The starting design is a 63-residue minibinder with three helices, two of which lie against its target, a thioredoxin from Bacteroidota.

Target sequence: MKKLLPLLLFFAVTGTRAQDLKTFKAYDPNADAAAGIAKAVALAKKEKKHVFISVGGNWCIWCARFDHFTKADPSIDSVVKKGYIVYHLNYSKENKNLPVLAGFAFPQRFGFPVFLILNEEGKLIHTQNSSYLEEGKGYSKEKVMGFFADWTPGAMDPGKYKEQ

Starting design: VPPGLSPMQARALRQMMMPLVDAAENGPETLSDEDILGIAQGLEFYSDDPELMRAFEEAVRAL

Backbone model:
């Protein structure tokens, strides 16, 4: 099984979709994740945004699908850019970032990708199991849009919920 | 899904099995090159997890 499967996929990797996964490099196994997240939080505070962290790896087809899906849809891309600083937190054989993940209550228990929302003070305010955003072999636009819309700083503005 | 898998293992198993289950139900032509590469990369990533690899083999045999 194990030896035969890699050999078969070597011959299958010539397809357009397979080549996109093969070249997917959103995650950096060598990054200092604590420092990268601290920089993202500082920028989020400056820009009045939250931080969206995608935990996963370049090996992860569902991570690649999510990244492509959100960048390819103009309305989703707009909500993400307006509300969030994006950080890709690597989980791979080379570097599982276990101390960083322990600080976020072990989100890897949900599998990959798993999404974290930090506020501009760096506090974890939401963990999203990505399976709830799925549709078929991909993602639901309605569910993904709802997820991003719900966790923006604007959505959490107390002024929107005061008695009138 | 076999009892005793961690939530992480169970999710990985489901993600790798989903395209195979779909192909078993709807025909092998539904199994894309991307699906095959995704399964292979998942299996390679989890190759050091014998419990998960055994669960995958058992799930495939049951199709």
């Amino acid at each position: 099984m194990k030896k035969l499967l890699p050999l078969l996929l070597f011959f299958a990797v010539t397809g357009t979709r397979a080549q996109d996964l093969k070249t997917f490099k959103a995650y950096d196994p060598n990054a200092d994740a604590a420092a990268g997240i601290a920089k993202a939080v500082a920028l989020a505070k400056k820009e009045k945004k939250h931080v969206f962290i995608s935990v996963g790896g370049n090996w992860c087809i569902w991570c690649a699908r999510f990244d492509h899906f959100t960048k390819a849809d103009p309305s989703i891309d707009s909500v993400v850019k307006k509300g969030y600083i994006v950080y890709h937190l690597n989980y791979s054989k080379e570097n599982k970032n276990l101390p960083v993940l322990a600080g976020f209550a072990f989100p890897q228990r949900f599998g990959f990708p798993v999404f974290l929302i930090l506020n501009e003070e760096g506090k974890l305010i939401h963990t999203q199991n990505s399976s709830y955003l799925e549709e078929g072999k991909g993602y639901s636009k309605e569910k993904v849009m709802g997820f991003f819309a719900d966790w923006t700083p604007g959505a959490m503005d107390p002024g929107k919920y005061k008695e009138q | 899904v076999p009892p005793g898998l961690s939530p992480m293992q169970a999710r990985a198993l489901r993600q790798m099995m989903m395209p195979l289950v779909d192909a078993a139900e709807n025909g092998p032509e539904t199994l894309s090159d991307e699906d095959i590469l995704g399964i292979a990369q998942g299996l390679e990533f989890y190759s050091d997890d014998p419990e998960l690899m055994r669960a995958f083999e058992e799930a495939v045999r049951a199709l």

On the binder's first helix, M8, R11 and Q15 meet the target stretch from Q108 to F112. On the second, E34 and D35 pair with the target's R65, while Q41, F45 and Y46 gather around its W59.

All structures and outcomes here come from computation, and no affinity has been measured. Each mutant is made from the best design so far and compared with it, and swaps always name binder residues.

## Mutant 1

What happens when I36A/F45L shrinks two side chains on the second helix?

Prediction: The pair is predicted to impair binding severely. L45 keeps the target's W59 and S92 but loses its Y91 and K93, and the binder's Y46 leaves W59. A36 newly touches target F11. Thinner packing around W59 is a plausible cause, though the swaps are not separated.

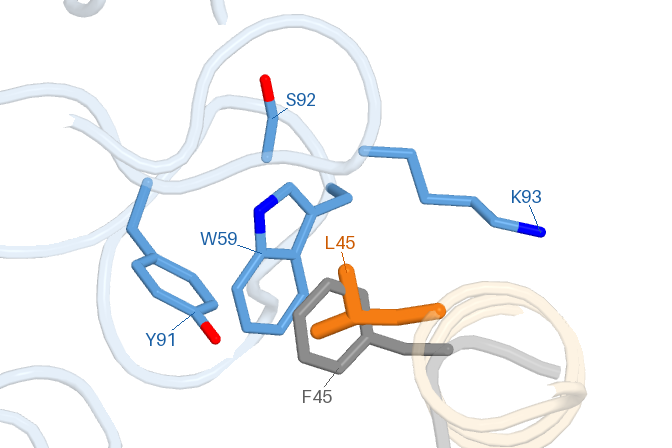
F45L beside target W59, Y91, S92 and K93, with the old side chain gray, the new one orange and target residues blue. In every panel, a dashed line is a polar contact in that particular model; some don't hold up in repeat predictions, and the text doesn't count them.

## Mutant 2

How does the design fare with P7Y/Q15V/I36F?

Prediction: It comes out behind. On the first helix, V15 still rests against target W62 but cannot make glutamine's hydrogen bond to the backbone of target F112. That loss may explain the result, since binder positions 7 and 36 have little contact before or after.

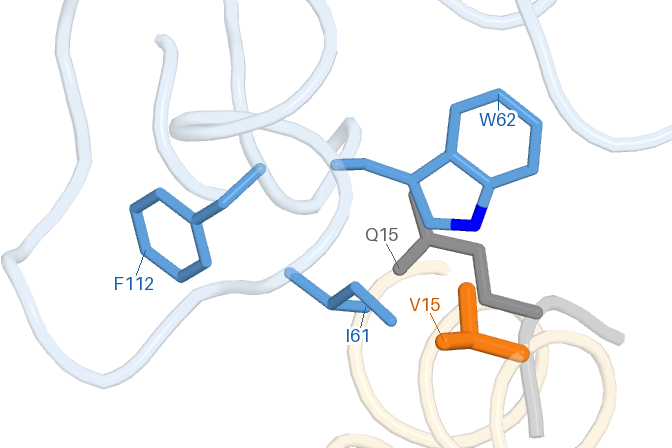
Q15V with target I61, W62 and F112.

## Mutant 3

What does Q41Y/A62S do?

Prediction: It is predicted to improve binding, and both swaps are carried forward. Q41 lay against target W59, while the larger Y41 also reaches target L21. A ring spanning two hydrophobic residues is the likelier source of the gain, as position 62 on the third helix has no lasting contact, but neither swap is tested alone.

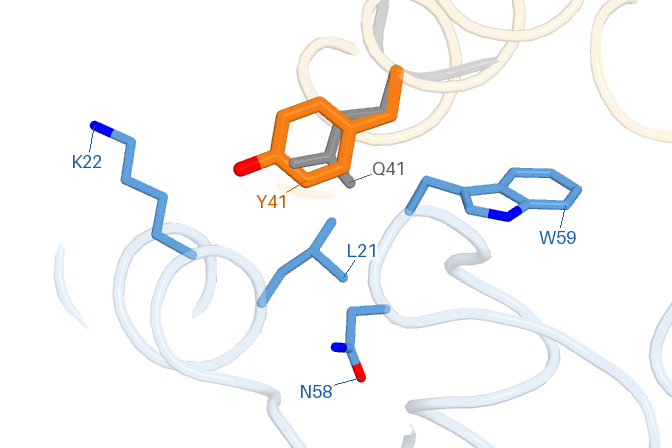
Q41Y among target L21, K22, N58 and W59.

## Mutant 4

What if F45Q trades an aromatic ring for an amide?

Prediction: The predicted effect is positive, and Q45 is kept. It gives up the ring's packing on target Y91 but stays against W59 and S92, adding hydrogen bonds to W59 and the backbone of K93. This patch of the target seems to reward a polar partner.

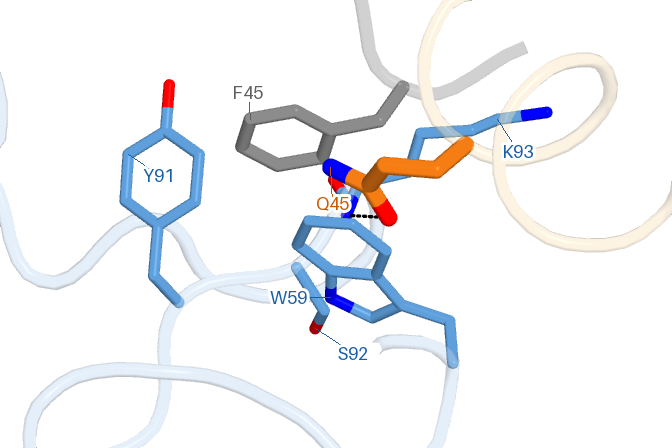
F45Q with target W59, Y91, S92 and K93.

## Mutant 5

Where does M8L/Q45M/S47Q leave the design?

Prediction: It comes out behind. M45 packs where glutamine did but lacks its hydrogen bonds, and Q47, in the loop after the second helix, loses serine's bond to target K93. L8 retains target Q108 and F112. The missing polar contacts offer a reasonable explanation.

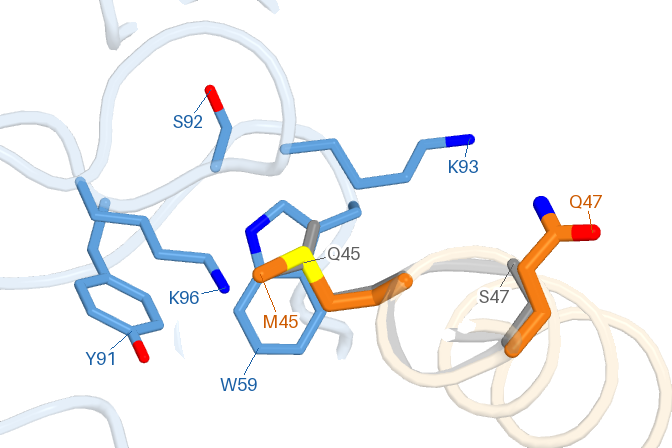
Q45M/S47Q near target W59, Y91, S92, K93 and K96.

## Mutant 6

How does the second helix take E34D/G42S?

Prediction: The pair is predicted to be tolerated, with no real change, and is not kept. The shorter D34 exchanges packing on target I61 and a salt bridge to R65 for a hydrogen bond to the backbone of target A18. S42 only grazes target W59.

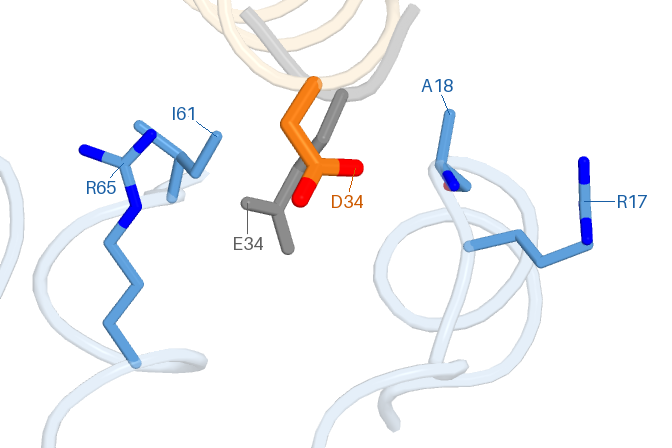
E34D with target R17, A18, I61 and R65.

## Mutant 7

What follows when D35S removes a charge?

Prediction: The predicted effect is neutral, and D35 stays. Serine gives up salt bridges to target R65 and K137, which suggests they contribute little overall. Charge pairs often gain little over their interactions with water.

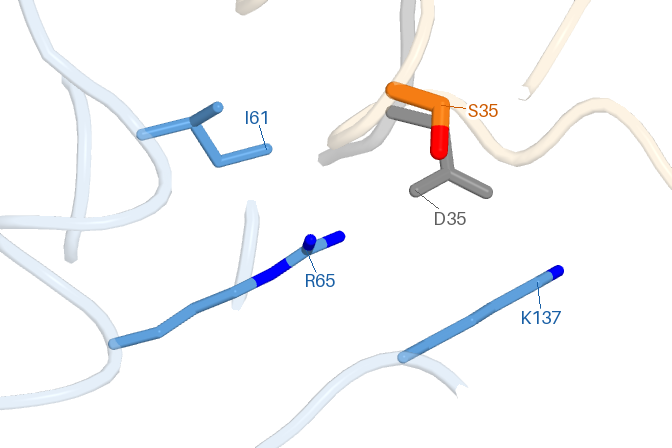
D35S beside target I61, R65 and K137.

## Mutant 8

What does M8R do on the first helix?

Prediction: It is predicted to be damaging. Arginine lies against target Q108 and F112 just as methionine did, so the contacts do not explain the decline. A positive charge may be unwelcome near target R109.

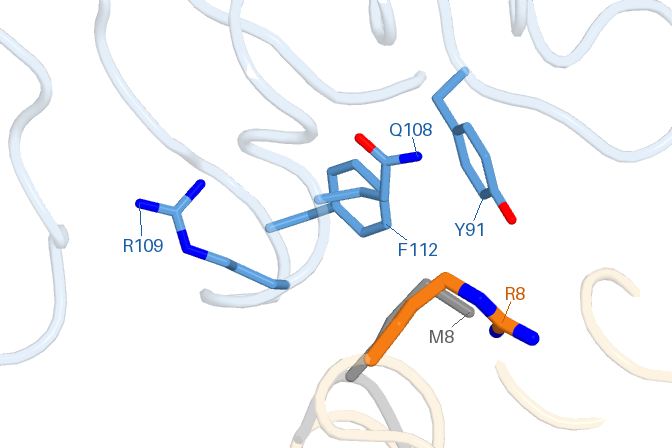
M8R with target Y91, Q108, R109 and F112.

## Mutant 9

How does I36L/L37E/Q45F compare?

Prediction: It comes out behind. L37 touched target A18, L21 and K22, whereas the charged E37 holds only L21. F45 gives up glutamine's hydrogen bonds, and L36 finds no regular partner. Undoing F45Q probably accounts for at least part of the loss.

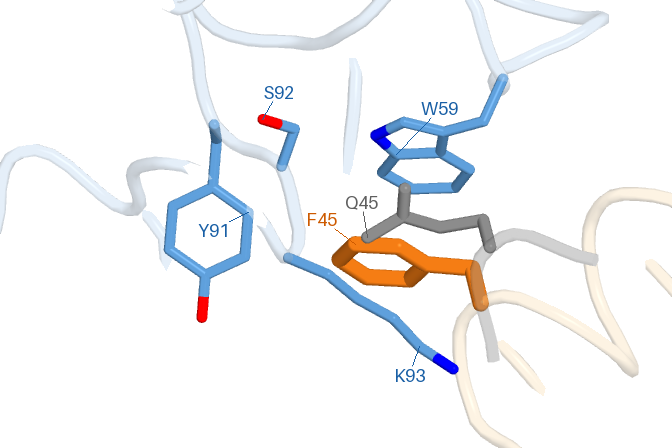
Q45F against target W59, Y91, S92 and K93.

## Mutant 10

What if I36R adds a charge to the second helix?

Prediction: The swap is predicted to be tolerated but brings no gain, so I36 stays. Neither side chain engages the target consistently. The binder's D22 loses its salt bridge to target K137 at no evident cost.

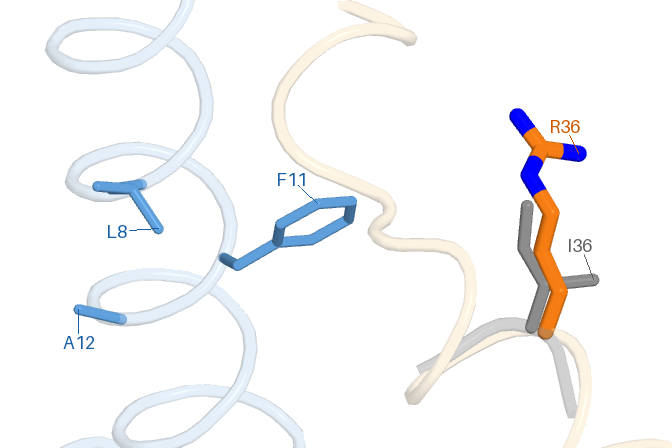
I36R with target L8, F11 and A12.

## Mutant 11

What comes of R11Y/I36L?

Prediction: The predicted effect is strongly negative. The binder can no longer be placed reliably, so its new contacts are unknown. R11 had hydrogen bonded to the backbone of target R109 and F110 and rested on F110 and G111. A rigid ring may fit poorly there, and it is the likelier culprit because mutant 9 still docked with I36L.

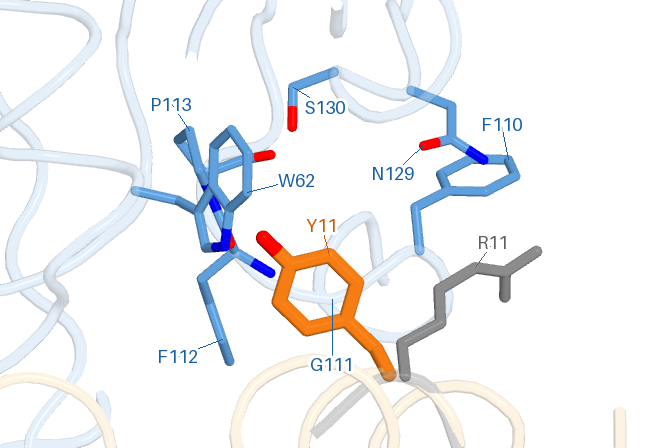
R11Y, laid onto the earlier design's pose, with target W62, F110, G111, F112 and N129.

## Mutant 12

What is the effect of M8R/Q45F/E57D?

Prediction: It is predicted to be very damaging. R8 gains a hydrogen bond to target Y91, but F45 loses glutamine's bonds and the binder's R11 stops packing against target F110 and G111. D57, on the third helix, has no lasting contact. M8R and F45 are each unfavorable separately, so their costs probably combine.

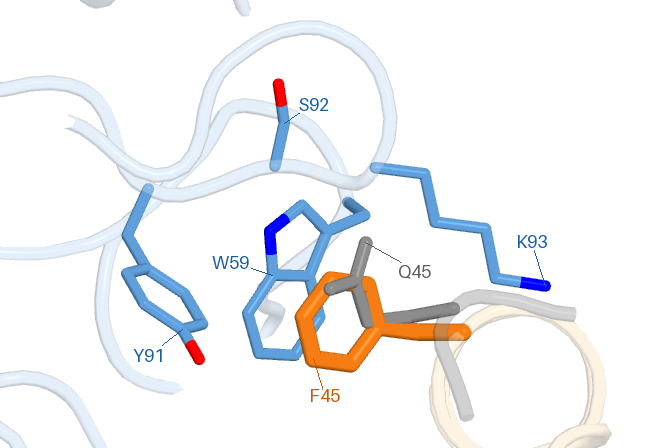
Q45F beside target W59, Y91, S92 and K93.

## Mutant 13

What happens when E34L replaces an acid with a hydrophobic side chain?

Prediction: The mutant comes out level and is not kept. Leucine loses the salt bridge to target R65, keeps I61 and adds A18 and L21. This packing may offset both the bridge and losses elsewhere, including binder M18's contact with target W62.

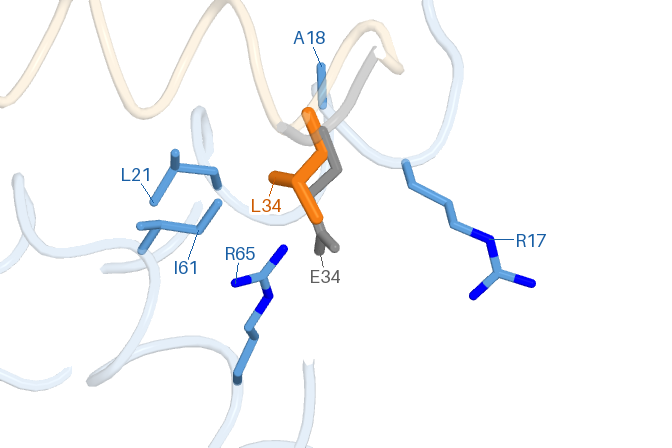
E34L among target A18, L21, I61 and R65.

## Mutant 14

How do the three aromatic swaps I36Y/L37W/M53F fare?

Prediction: They are predicted to impair binding. Y36 reaches target L7 and F11, while W37 shifts to target R17, retaining A18 but leaving L21 and K22. F53 stays out of the interface. The new contacts may be a poor substitute for leucine's fit, though no swap is isolated.

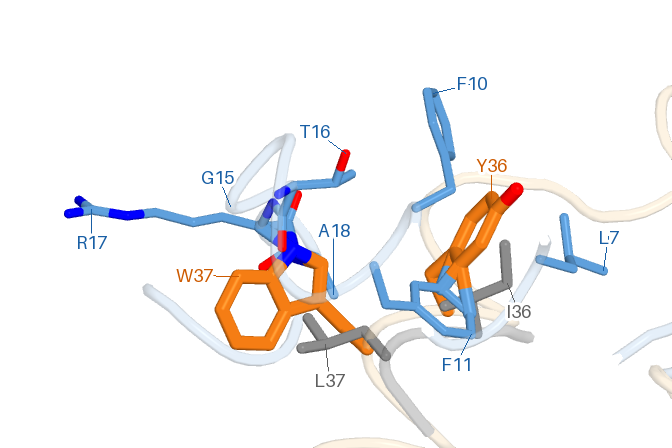
I36Y/L37W with target L7, F11, R17 and A18.

## Mutant 15

What does lengthening a loop residue with D48E do?

Prediction: The predicted effect is neutral, and D48 stays. Aspartate only brushed target K96, and glutamate has no regular partner. The binder's S47 also loses its hydrogen bond to target K93, suggesting that this bond is dispensable.

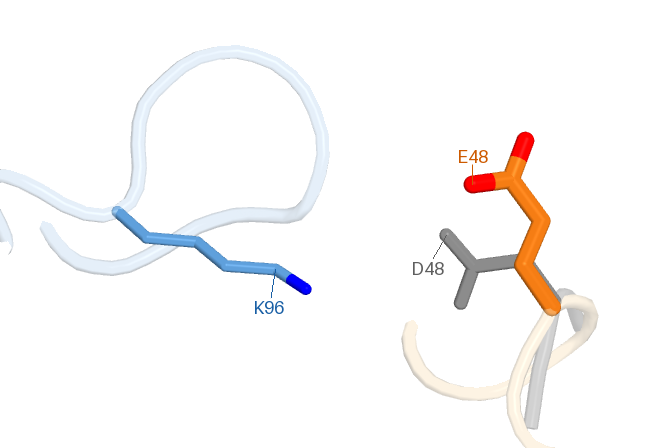
D48E near target K96.

## Mutant 16

How does Q45I compare with the best design so far?

Prediction: It comes out far behind. Isoleucine touches target W59, S92 and K93 without glutamine's hydrogen bonds, and the binder's Y46 loses W59. Y46 did the same in the mutant carrying L45, so a branched hydrophobic side chain here may also disturb its neighbor.

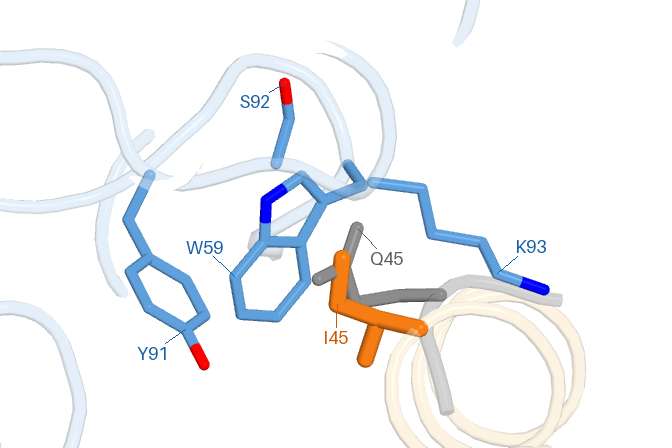
Q45I with target W59, Y91, S92 and K93.

## Mutant 17

What results from R14P/Y41F?

Prediction: The predicted effect is negative. F41 preserves tyrosine's packing on target L21 and W59, while P14 loses a salt bridge to target E134. Proline may also distort the first helix, which would fit binder M18's departure from target W62. A role for the missing tyrosine hydroxyl cannot be excluded.

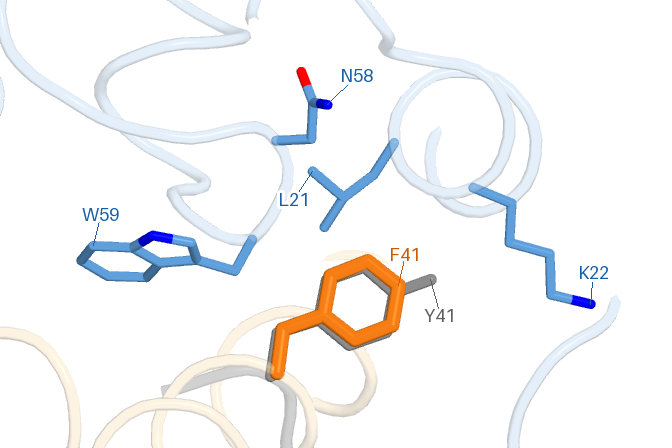
Y41F among target L21, K22, N58 and W59.

## Mutant 18

Where does R11K/D35E/G42S leave the design?

Prediction: The combination is predicted to be advantageous, and all three swaps are kept. K11 retains the hydrogen bond to target F110's backbone, drops the one to R109 and gains one to S131, as does the binder's R14. E35 preserves the salt bridges to target R65 and K137, and S42 merely skims target W59. Better engagement of S131 may help, but no single swap can take the credit.

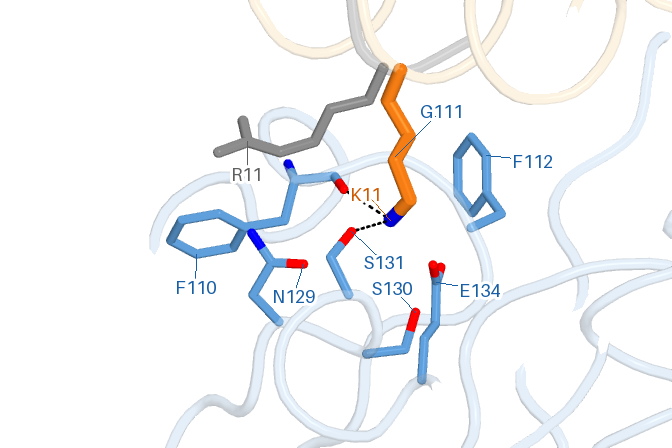
R11K with target F110, G111, S131 and E134.

## What the target wants

The best design overall is mutant 18: VPPGLSPMQAKALRQMMMPLVDAAENGPETLSDEEILGIAYSLEQYSDDPELMRAFEEAVRSL

It carries R11K/D35E/Q41Y/G42S/F45Q/A62S and comes out far ahead of the start in the prediction, with a confidently modelled interface.

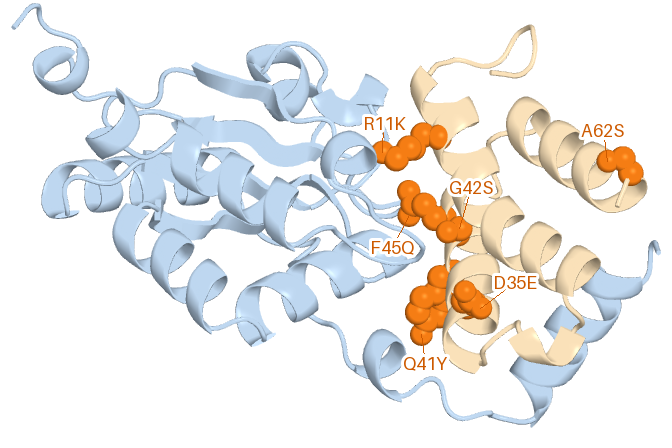
The final complex, with the target pale blue, the binder pale orange and side chains that differ from the start as orange spheres.

The predictions favor a binder that holds two patches. At the target's W59 and K93, the clearest preference is for glutamine at binder position 45, which both packs and hydrogen bonds. Evidence from combined swaps also supports tyrosine at 41, spanning target W59 and L21, and leucine at 37. Along the target's Q108 to F112, the favored binder has methionine at 8, a flexible lysine or arginine at 11 and glutamine at 15, the last two positions hydrogen bonding to the target backbone. Binder R14 adds links to target S131 and E134.

Binder positions 34, 35, 36 and 48 each tolerate a swap, and individual salt bridges to target R65 and K137 appear optional. The predictions disfavor arginine at 8 and hydrophobic replacements at 45, especially branched ones. With less certainty, they also argue against tyrosine at 11, proline at 14, valine at 15, and an acid or bulky ring at 37.